Researcher: The surface this antibody Fv covers is mostly beta strand, with some adjoining loops, on a bacterial DUF4926 domain-containing protein.

The target sequence is: MRFELYTDVTLACDLPEHRLRRGDIVKLVEHHVAPDGTEGYSIEVFTALGSTLTVTTVPANALEALRQDEVLCARML

The starting Fv is: VH: QITLKESGPTLVKPTQTLTLTCTFSGFSLSKSDIALSWIRQPPGKALEWLALINWYWFNRNNPSLKSRLTVTKDTSKNQVVLTMTNMDPVDTATYYCARLYQLRRFDYWGQGTLVTVSS VL: DIQMTQSPSSLSTSVGDRVTITCRASQGIRHVLAWYQQKPGKAPKLLIYEASKLHSGVASRFSGSGSGTDFTFTISSLQPEDVATYFCQQSFNGLITFGQGTKLEIK

In silico complex, binder last:
Amino acid sequence: MRFELYTDVTLACDLPEHRLRRGDIVKLVEHHVAPDGTEGYSIEVFTALGSTLTVTTVPANALEALRQDEVLCARML
Amino acid sequence: QITLKESGPTLVKPTQTLTLTCTFSGFSLSKSDIALSWIRQPPGKALEWLALINWYWFNRNNPSLKSRLTVTKDTSKNQVVLTMTNMDPVDTATYYCARLYQLRRFDYWGQGTLVTVSS
Amino acid sequence: DIQMTQSPSSLSTSVGDRVTITCRASQGIRHVLAWYQQKPGKAPKLLIYEASKLHSGVASRFSGSGSGTDFTFTISSLQPEDVATYFCQQSFNGLITFGQGTKLEIK
Repeated sequence: MRFELYTDVTLACDLPEHRLRRGDIVKLVEHHVAPDGTEGYSIEVFTALGSTLTVTTVPANALEALRQDEVLCARML
Repeated sequence: QITLKESGPTLVKPTQTLTLTCTFSGFSLSKSDIALSWIRQPPGKALEWLALINWYWFNRNNPSLKSRLTVTKDTSKNQVVLTMTNMDPVDTATYYCARLYQLRRFDYWGQGTLVTVSS
Repeated sequence: DIQMTQSPSSLSTSVGDRVTITCRASQGIRHVLAWYQQKPGKAPKLLIYEASKLHSGVASRFSGSGSGTDFTFTISSLQPEDVATYFCQQSFNGLITFGQGTKLEIK
């Protein structure tokens, strides 16, 4: 399992169907393994005020760990 | 409009394998927030979740049924197939196909098909 | 496994009355809970999701509240067409479980 559930990570790519961009903060809520061995995660995305924007499932390579040299920023949808 | 329909045998003998097909229309399993799920309900009893499958073949089975369940999909036919091995009379139930949206809600259900397991 | 326990198991009340059904999770599930209505011989129908959000097309007399382990489903004024069995459902941990159901009847 590449990432720990219920932690925050960033998107490594855009998800335009969900109005999400590379670098957006997402929370990992479920881990999946496909029959071909591909790992994926269900992610929950929150607005700045804490409401759920969307819950969707992506492959693990669409995610990146947070870094110590990153700061959180707000962006408009 | 979104529809789901279960098809397959209505009578199965103990130890046989059940195969049910869900044929759906009006939505795509290629969307990353959609999954299709199998749920059963024994007569007069609670609903029991069986399994789900989503856009990238990610699937999850109810662990209480262990390896008895296999779910596959054929997106070119808009079909999801449940296979359940070693059927027993306690598996008698109405089997539903349902759409799970954003992991949180079953917003569309098939009408269900009653499967009876008896000798 | 997260177990969902509903109370009461059955309820008989009058048209126009306020109906309250509760659901308790065996561990915290945040707000990840849905409520369904099921009439005899029919598939369940979604009413409430994420504990308190009303599904599209559902009458406003239905509502839900709660978080964590304790959840409440309310019909503000019972109508004759509300006779059904009601179920809660959690999907917090990637496994889905349903409550045992509450059968609602009119006196």

Modeller: Every structure and every effect on binding here is a computer prediction, not a measurement. Numbering is sequential along each chain. Antibody residues are marked heavy-chain or light-chain, and all others belong to the target. The parent is the best design so far.

Researcher: What happens with heavy-chain D to T at position 33 and N to M at position 59?

Modeller: Heavy-chain D33 rests against target H18 and T56, with a backbone hydrogen bond to T56, while heavy-chain N59 has no lasting contact. Predicted binding is reduced. No reliable bound arrangement emerges, so the cause is uncertain.

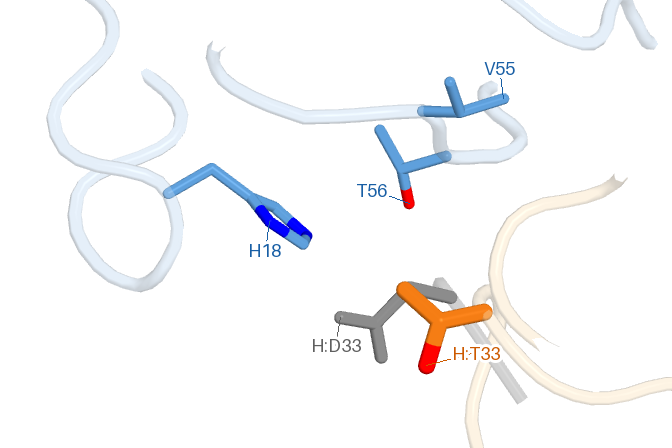
Heavy-chain D to T at position 33 near H18, V55 and T56, with the old side chain gray, the new orange and target residues blue. The close-ups each come from a single predicted structure, whose polar contacts are dashed; some don't hold up in repeat predictions, and the text doesn't count them.

Researcher: And heavy-chain Q to F at position 102 with light-chain N to M at position 93?

Modeller: The glutamine hydrogen-bonds to target T54 and lies against V55; the asparagine has no steady partner. This pair reduces predicted binding, so the starting design stays the parent. The complex is too uncertain to blame either mutation.

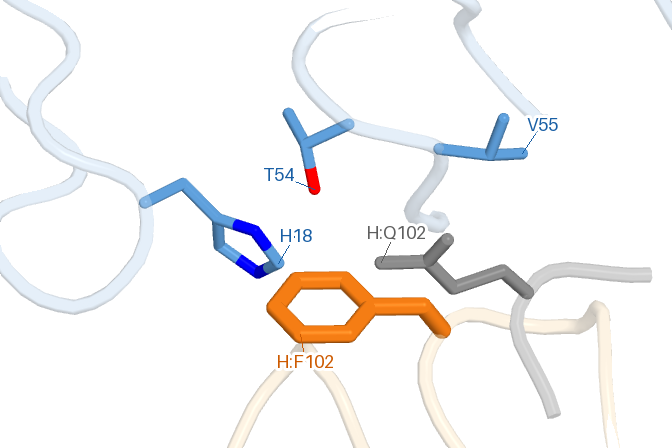
Heavy-chain Q to F at position 102, near target H18, T54 and V55.

Researcher: What about heavy-chain S to Y at position 32 and N to F at position 54?

Modeller: The serine hydrogen-bonds to target H18, T56 and the T57 backbone, and the asparagine grazes T57. Predicted binding is greatly improved, and this becomes the parent. The tyrosine covers T57, V58 and P59, the phenylalanine meets H32, and heavy-chain W57 gains packing against H32 and V33. Broader aromatic coverage probably helps, though neither mutation can be credited alone.

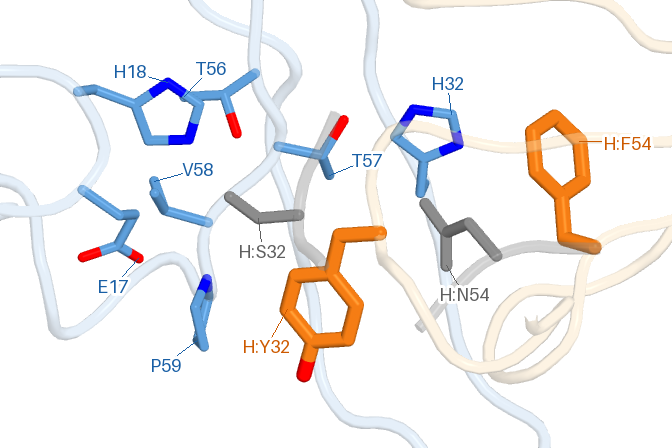
Heavy-chain S to Y at position 32 and N to F at position 54, near target H32, T57, V58 and P59.

Researcher: How about heavy-chain Y to W at position 101 and R to Y at position 105?

Modeller: Neither old residue touches the target consistently. Predicted binding is improved, and both mutations carry forward. The new residues also lack steady contacts, so the effect may be indirect: heavy-chain Y32 trades packing for a backbone hydrogen bond at T57, and heavy-chain W57 reaches T38.

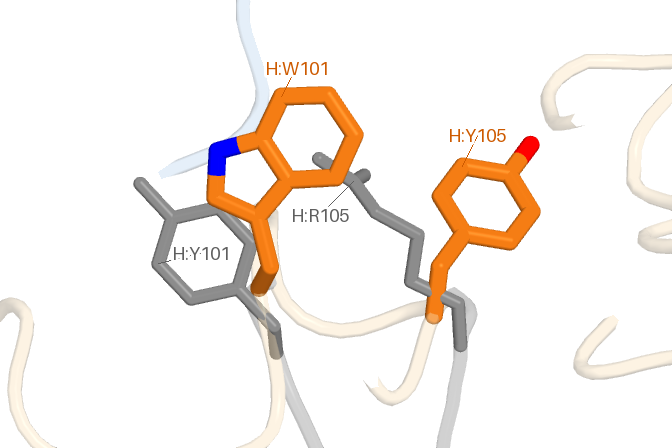
Heavy-chain Y to W at position 101 and R to Y at position 105, with no target residue close enough to draw.

Researcher: Consider heavy-chain Y to S at position 56, Q to V at position 102 and L to N at position 103, plus light-chain E to Y at position 50.

Modeller: In that order, the old residues lean on target A34, skim L53 through V55, pack along V55 through T57, and hydrogen-bond to the T52 backbone. Predicted binding is sharply reduced. The antibody shifts, and although the asparagine hydrogen-bonds to T57, heavy-chain Y32 and W57 lose their bonds there. Smaller, polar side chains may support the original seating poorly.

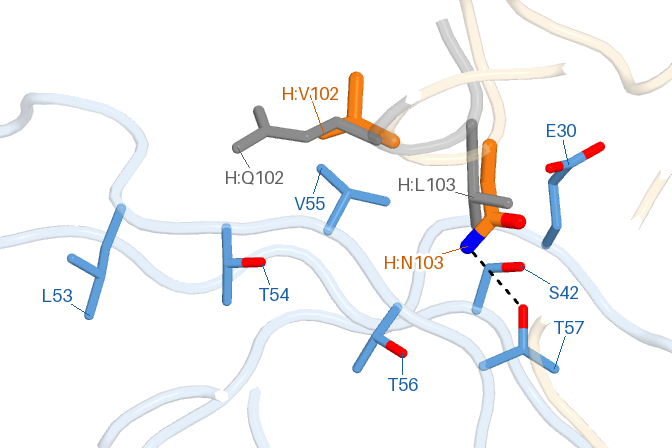
Heavy-chain L to N at position 103 and Q to V at position 102, near target V55, T56 and T57.

Researcher: What of heavy-chain D to I at position 33, Y to H at position 56, L to T at position 103 and R to I at position 104?

Modeller: The aspartate hydrogen-bonds to target H18 and T56, the tyrosine touches A34, the leucine covers V55 through T57, and the arginine forms a salt bridge with E44. Together the mutations greatly reduce predicted binding. No dependable pose emerges, perhaps because several anchors go at once.

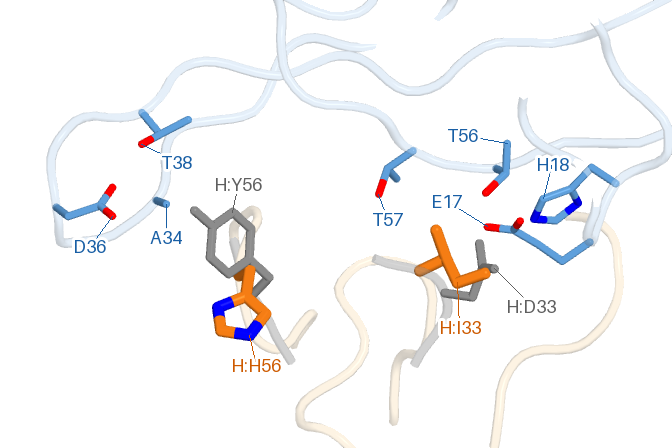
Heavy-chain D to I at position 33 and Y to H at position 56, laid onto the parent's pose near target H18, A34 and T56.

Researcher: And heavy-chain F to K at position 54 with R to F at position 104?

Modeller: The phenylalanine sits against target H32, while the arginine pairs with E44 and touches V55. Predicted binding is much reduced. The lysine still reaches H32, but the new phenylalanine only brushes V29 and V55. It cannot balance the charge of E44, which is the likelier problem.

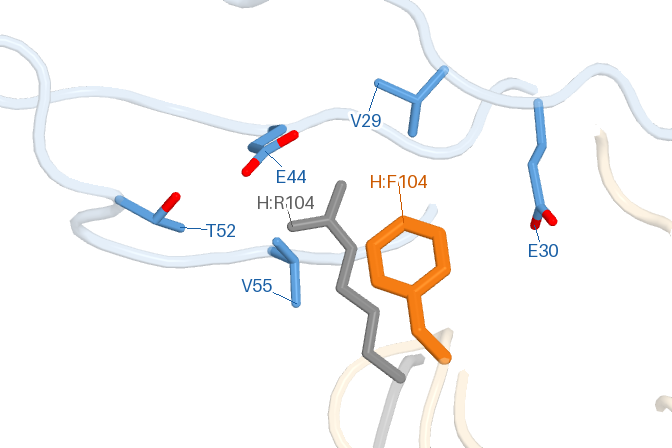
Heavy-chain R to F at position 104, near target V29, E44 and V55.

Researcher: Take heavy-chain F to P at position 54, with light-chain K to R at position 53, N to G at position 93 and L to Q at position 95.

Modeller: The phenylalanine contacts target H32, the lysine hydrogen-bonds to the T52 backbone, and the others have no regular partners. Predicted binding is essentially unchanged, so the parent stays. The arginine keeps the T52 bond; the proline loses H32, while heavy-chain Y56 gains D36 and T38. The phenylalanine seems dispensable here, possibly through compensation.

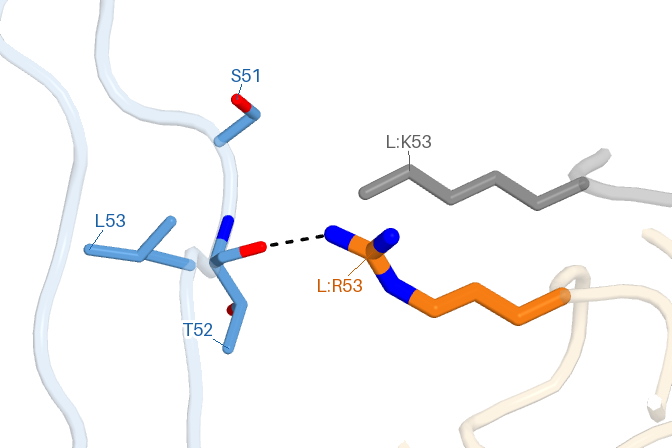
Light-chain K to R at position 53, near target S51, T52 and L53.

Researcher: What follows from heavy-chain Y to F at position 32 and R to S at position 104?

Modeller: The tyrosine lies on target P59 with a backbone hydrogen bond to T57, and the arginine holds E44 and V55. Predicted binding is strongly reduced, with no trustworthy pose. Serine cannot replace the salt bridge, though the missing tyrosine hydroxyl may also matter.

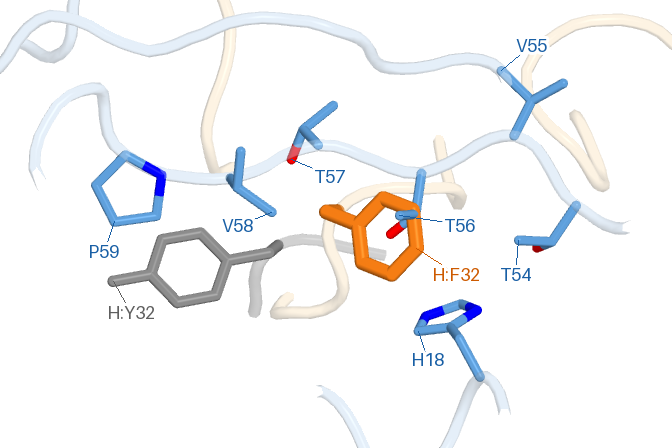
Heavy-chain Y to F at position 32, laid onto the parent's pose near target T57, V58 and P59.

Researcher: How about heavy-chain K to T at position 31, Y to S at position 32 and W to Y at position 101, plus light-chain H to K at position 31?

Modeller: Of these, only heavy-chain Y32 steadily engages the target, at T57 and P59. The design has greatly reduced predicted binding. The serine hydrogen-bonds to H18, T56 and T57 but misses P59. Ring packing may be worth more than those bonds, although the other mutations cloud the comparison.

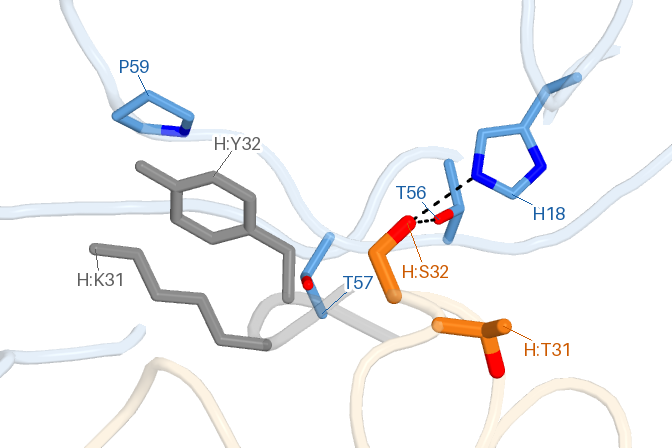
Heavy-chain Y to S at position 32 and K to T at position 31, near target H18, T56, T57 and P59.

Researcher: And heavy-chain L to E at position 103 with R to Y at position 104?

Modeller: The leucine lines target V55 through T57, and the arginine pairs with E44. Predicted binding is severely reduced, and the antibody cannot be placed reliably. Adding negative charge while removing positive charge probably suits this acidic neighbourhood badly.

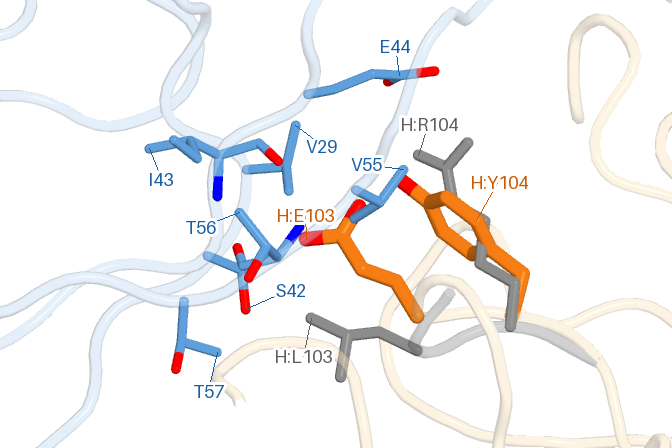
Heavy-chain L to E at position 103 and R to Y at position 104, laid onto the parent's pose near target E44 and V55.

Researcher: What about heavy-chain W to F at position 55 and Q to T at position 102, with light-chain H to K at position 31 and G to K at position 94?

Modeller: The glutamine skims target L53 through V55, the glycine grazes E30, and the others lack stable contacts. Predicted binding is improved, making this the parent. Light-chain K94 now packs against E30 and forms a salt bridge, while heavy-chain Y56 gains a hydrogen bond to D36. The other new residues touch little or nothing, so the charge pair is a plausible cause, though not isolated.

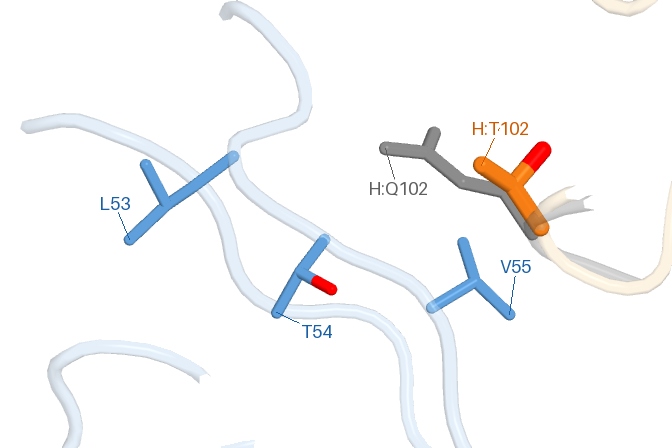
Heavy-chain Q to T at position 102, near target L53, T54 and V55.

Researcher: Consider heavy-chain Y to S at position 32, D to S at position 33 and W to F at position 57, plus light-chain E to I at position 50.

Modeller: The tyrosine covers target T57 and P59, the aspartate bonds to H18 and T56, and the glutamate brushes T52. The tryptophan spans H32 through A34, E39, G40, T57 and V58, hydrogen-bonding to T57. Predicted binding is greatly reduced. No credible pose remains; smaller side chains probably fill this surface poorly, and phenylalanine lacks tryptophan's hydrogen-bonding nitrogen.

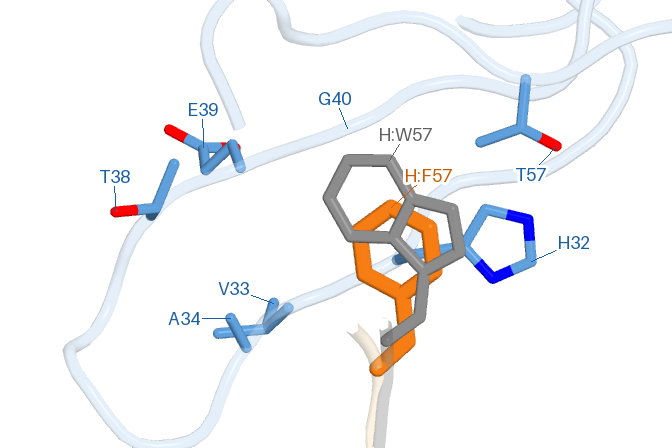
Heavy-chain W to F at position 57, near target H32, V33, A34 and T57.

Researcher: What happens with heavy-chain R to I at position 104 and light-chain R to K at position 30?

Modeller: Both arginines form salt bridges with target E44, and they touch V55 and F46 respectively. Replacing them sharply reduces predicted binding. The isoleucine merely grazes V55 and the lysine finds no steady partner, suggesting that positive charge alone is insufficient without arginine's reach and shape.

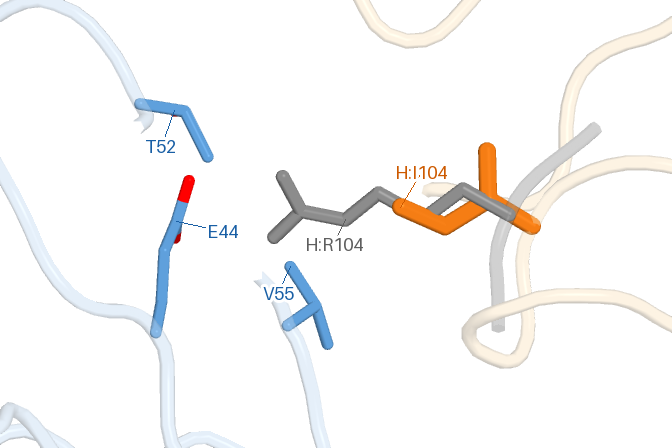
Heavy-chain R to I at position 104, near target E44, T52 and V55.

Researcher: And heavy-chain R to L at position 60 with light-chain R to T at position 30?

Modeller: The first arginine pairs with target E30; the second pairs with E44 and rests on F46. Predicted binding is much reduced. Neither replacement holds a contact, so the lost salt bridges are the likely cause.

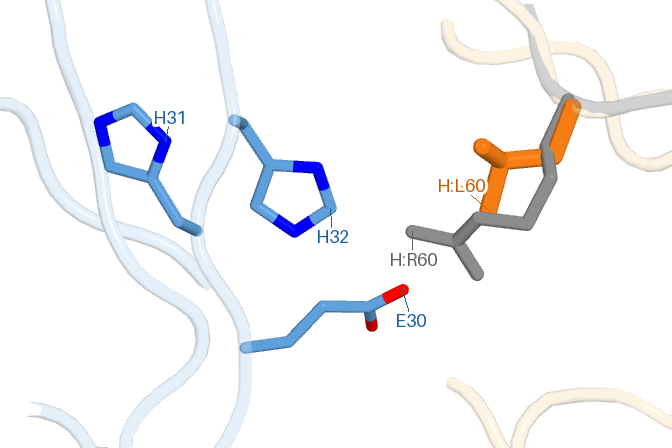
Heavy-chain R to L at position 60, near target E30, H31 and H32.

Researcher: How does heavy-chain Y to R at position 56 fare with light-chain E to N at position 50?

Modeller: The tyrosine nestles against target A34, D36 and T38, hydrogen-bonding to the latter two, and the glutamate skims T52. Here predicted binding is reduced. The arginine keeps only the T38 packing and the asparagine has no stable contact. Despite acidic D36, this patch seems to suit tyrosine better than a positive charge.

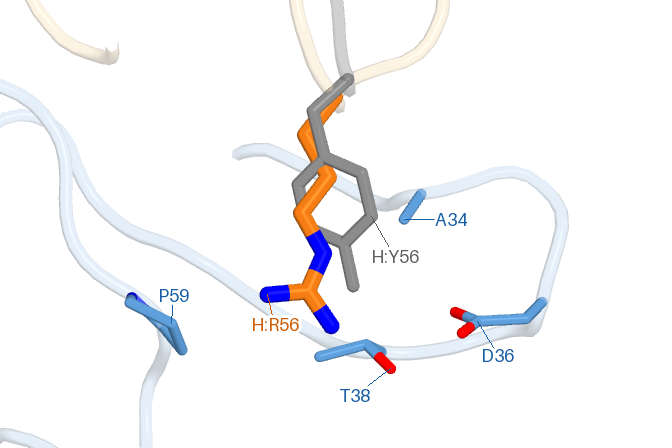
Heavy-chain Y to R at position 56, near target A34, D36 and T38.

Researcher: What about heavy-chain D to N at position 33 and R to A at position 104?

Modeller: The aspartate bonds to target H18 and T56 but sits near like-charged E17; the arginine engages E44 and V55. Predicted binding is strongly reduced, without a reliable pose. Any relief of repulsion is probably outweighed by losing the salt bridge.

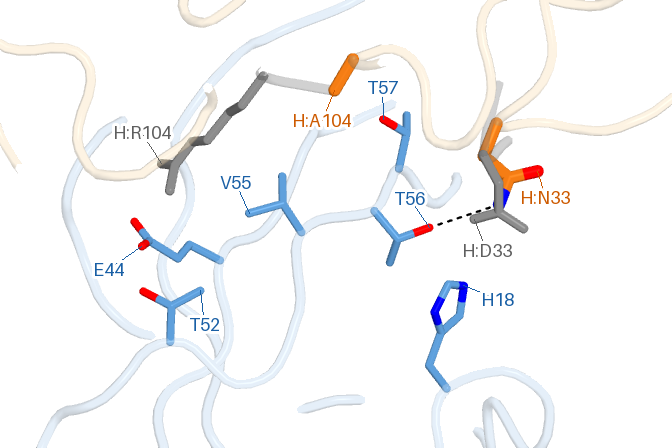
Heavy-chain D to N at position 33 and R to A at position 104, near target H18, E44, V55 and T56.

Researcher: And heavy-chain Y to S at position 32, F to N at position 54 and F to Y at position 58, with light-chain K to N at position 53?

Modeller: In order, the old residues cover target T57 and P59, touch H32, lie along V33 through P35 with a backbone bond to V33, and graze T52. These mutations greatly reduce predicted binding. The antibody shifts, the serine misses P59, and the new tyrosine contacts H32 instead of V33 through P35. Disrupted aromatic packing is a likely reason.

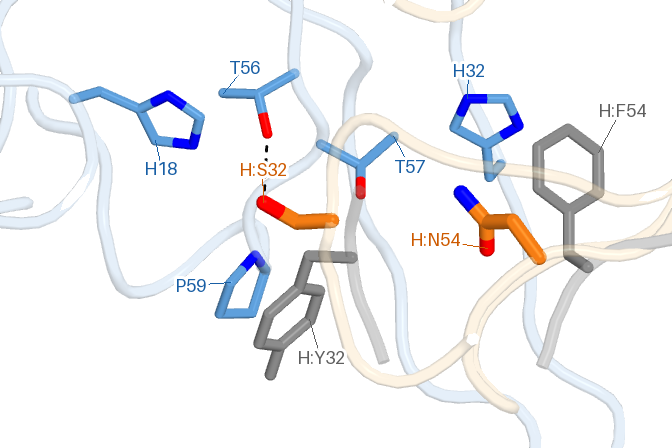
Heavy-chain Y to S at position 32 and F to N at position 54, near target H32, T57 and P59.

Researcher: Which design comes out best overall?

Modeller: The parent that introduces light-chain K94, whose interface is confidently modelled and whose predicted binding is greatly improved over the start. Its new residues are heavy-chain Y32, F54, F55, W101, T102 and Y105, and light-chain K31 and K94.

Its sequence is: VH: QITLKESGPTLVKPTQTLTLTCTFSGFSLSKYDIALSWIRQPPGKALEWLALIFFYWFNRNNPSLKSRLTVTKDTSKNQVVLTMTNMDPVDTATYYCARLWTLRYFDYWGQGTLVTVSS VL: DIQMTQSPSSLSTSVGDRVTITCRASQGIRKVLAWYQQKPGKAPKLLIYEASKLHSGVASRFSGSGSGTDFTFTISSLQPEDVATYFCQQSFNKLITFGQGTKLEIK

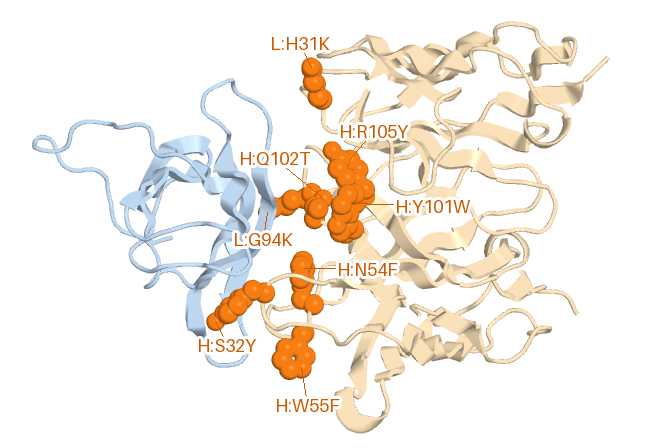
The whole final complex, with the target pale blue, the binder pale orange and side chains that differ from the start as orange spheres.

Researcher: What does this target want from a binder?

Modeller: The predictions favor positive partners for its glutamates: heavy-chain R104 and light-chain R30 at E44, and heavy-chain R60 and light-chain K94 at E30. They also favor broad aromatic coverage, with heavy-chain Y32 on T57 and P59, heavy-chain Y56 bonding to D36 and T38, heavy-chain W57 across the strands, and heavy-chain F58 along V33 through P35. Heavy-chain L103 supplies nonpolar packing at V55, and heavy-chain D33 supplies hydrogen bonds to H18 and T56. Heavy-chain position 54 appears more tolerant.

Because the mutations come in groups, individual roles remain inferences. Still, the predictions argue against replacing those arginines, shrinking the aromatics at heavy-chain positions 32, 56 and 57, or putting a polar or acidic side chain at heavy-chain position 103.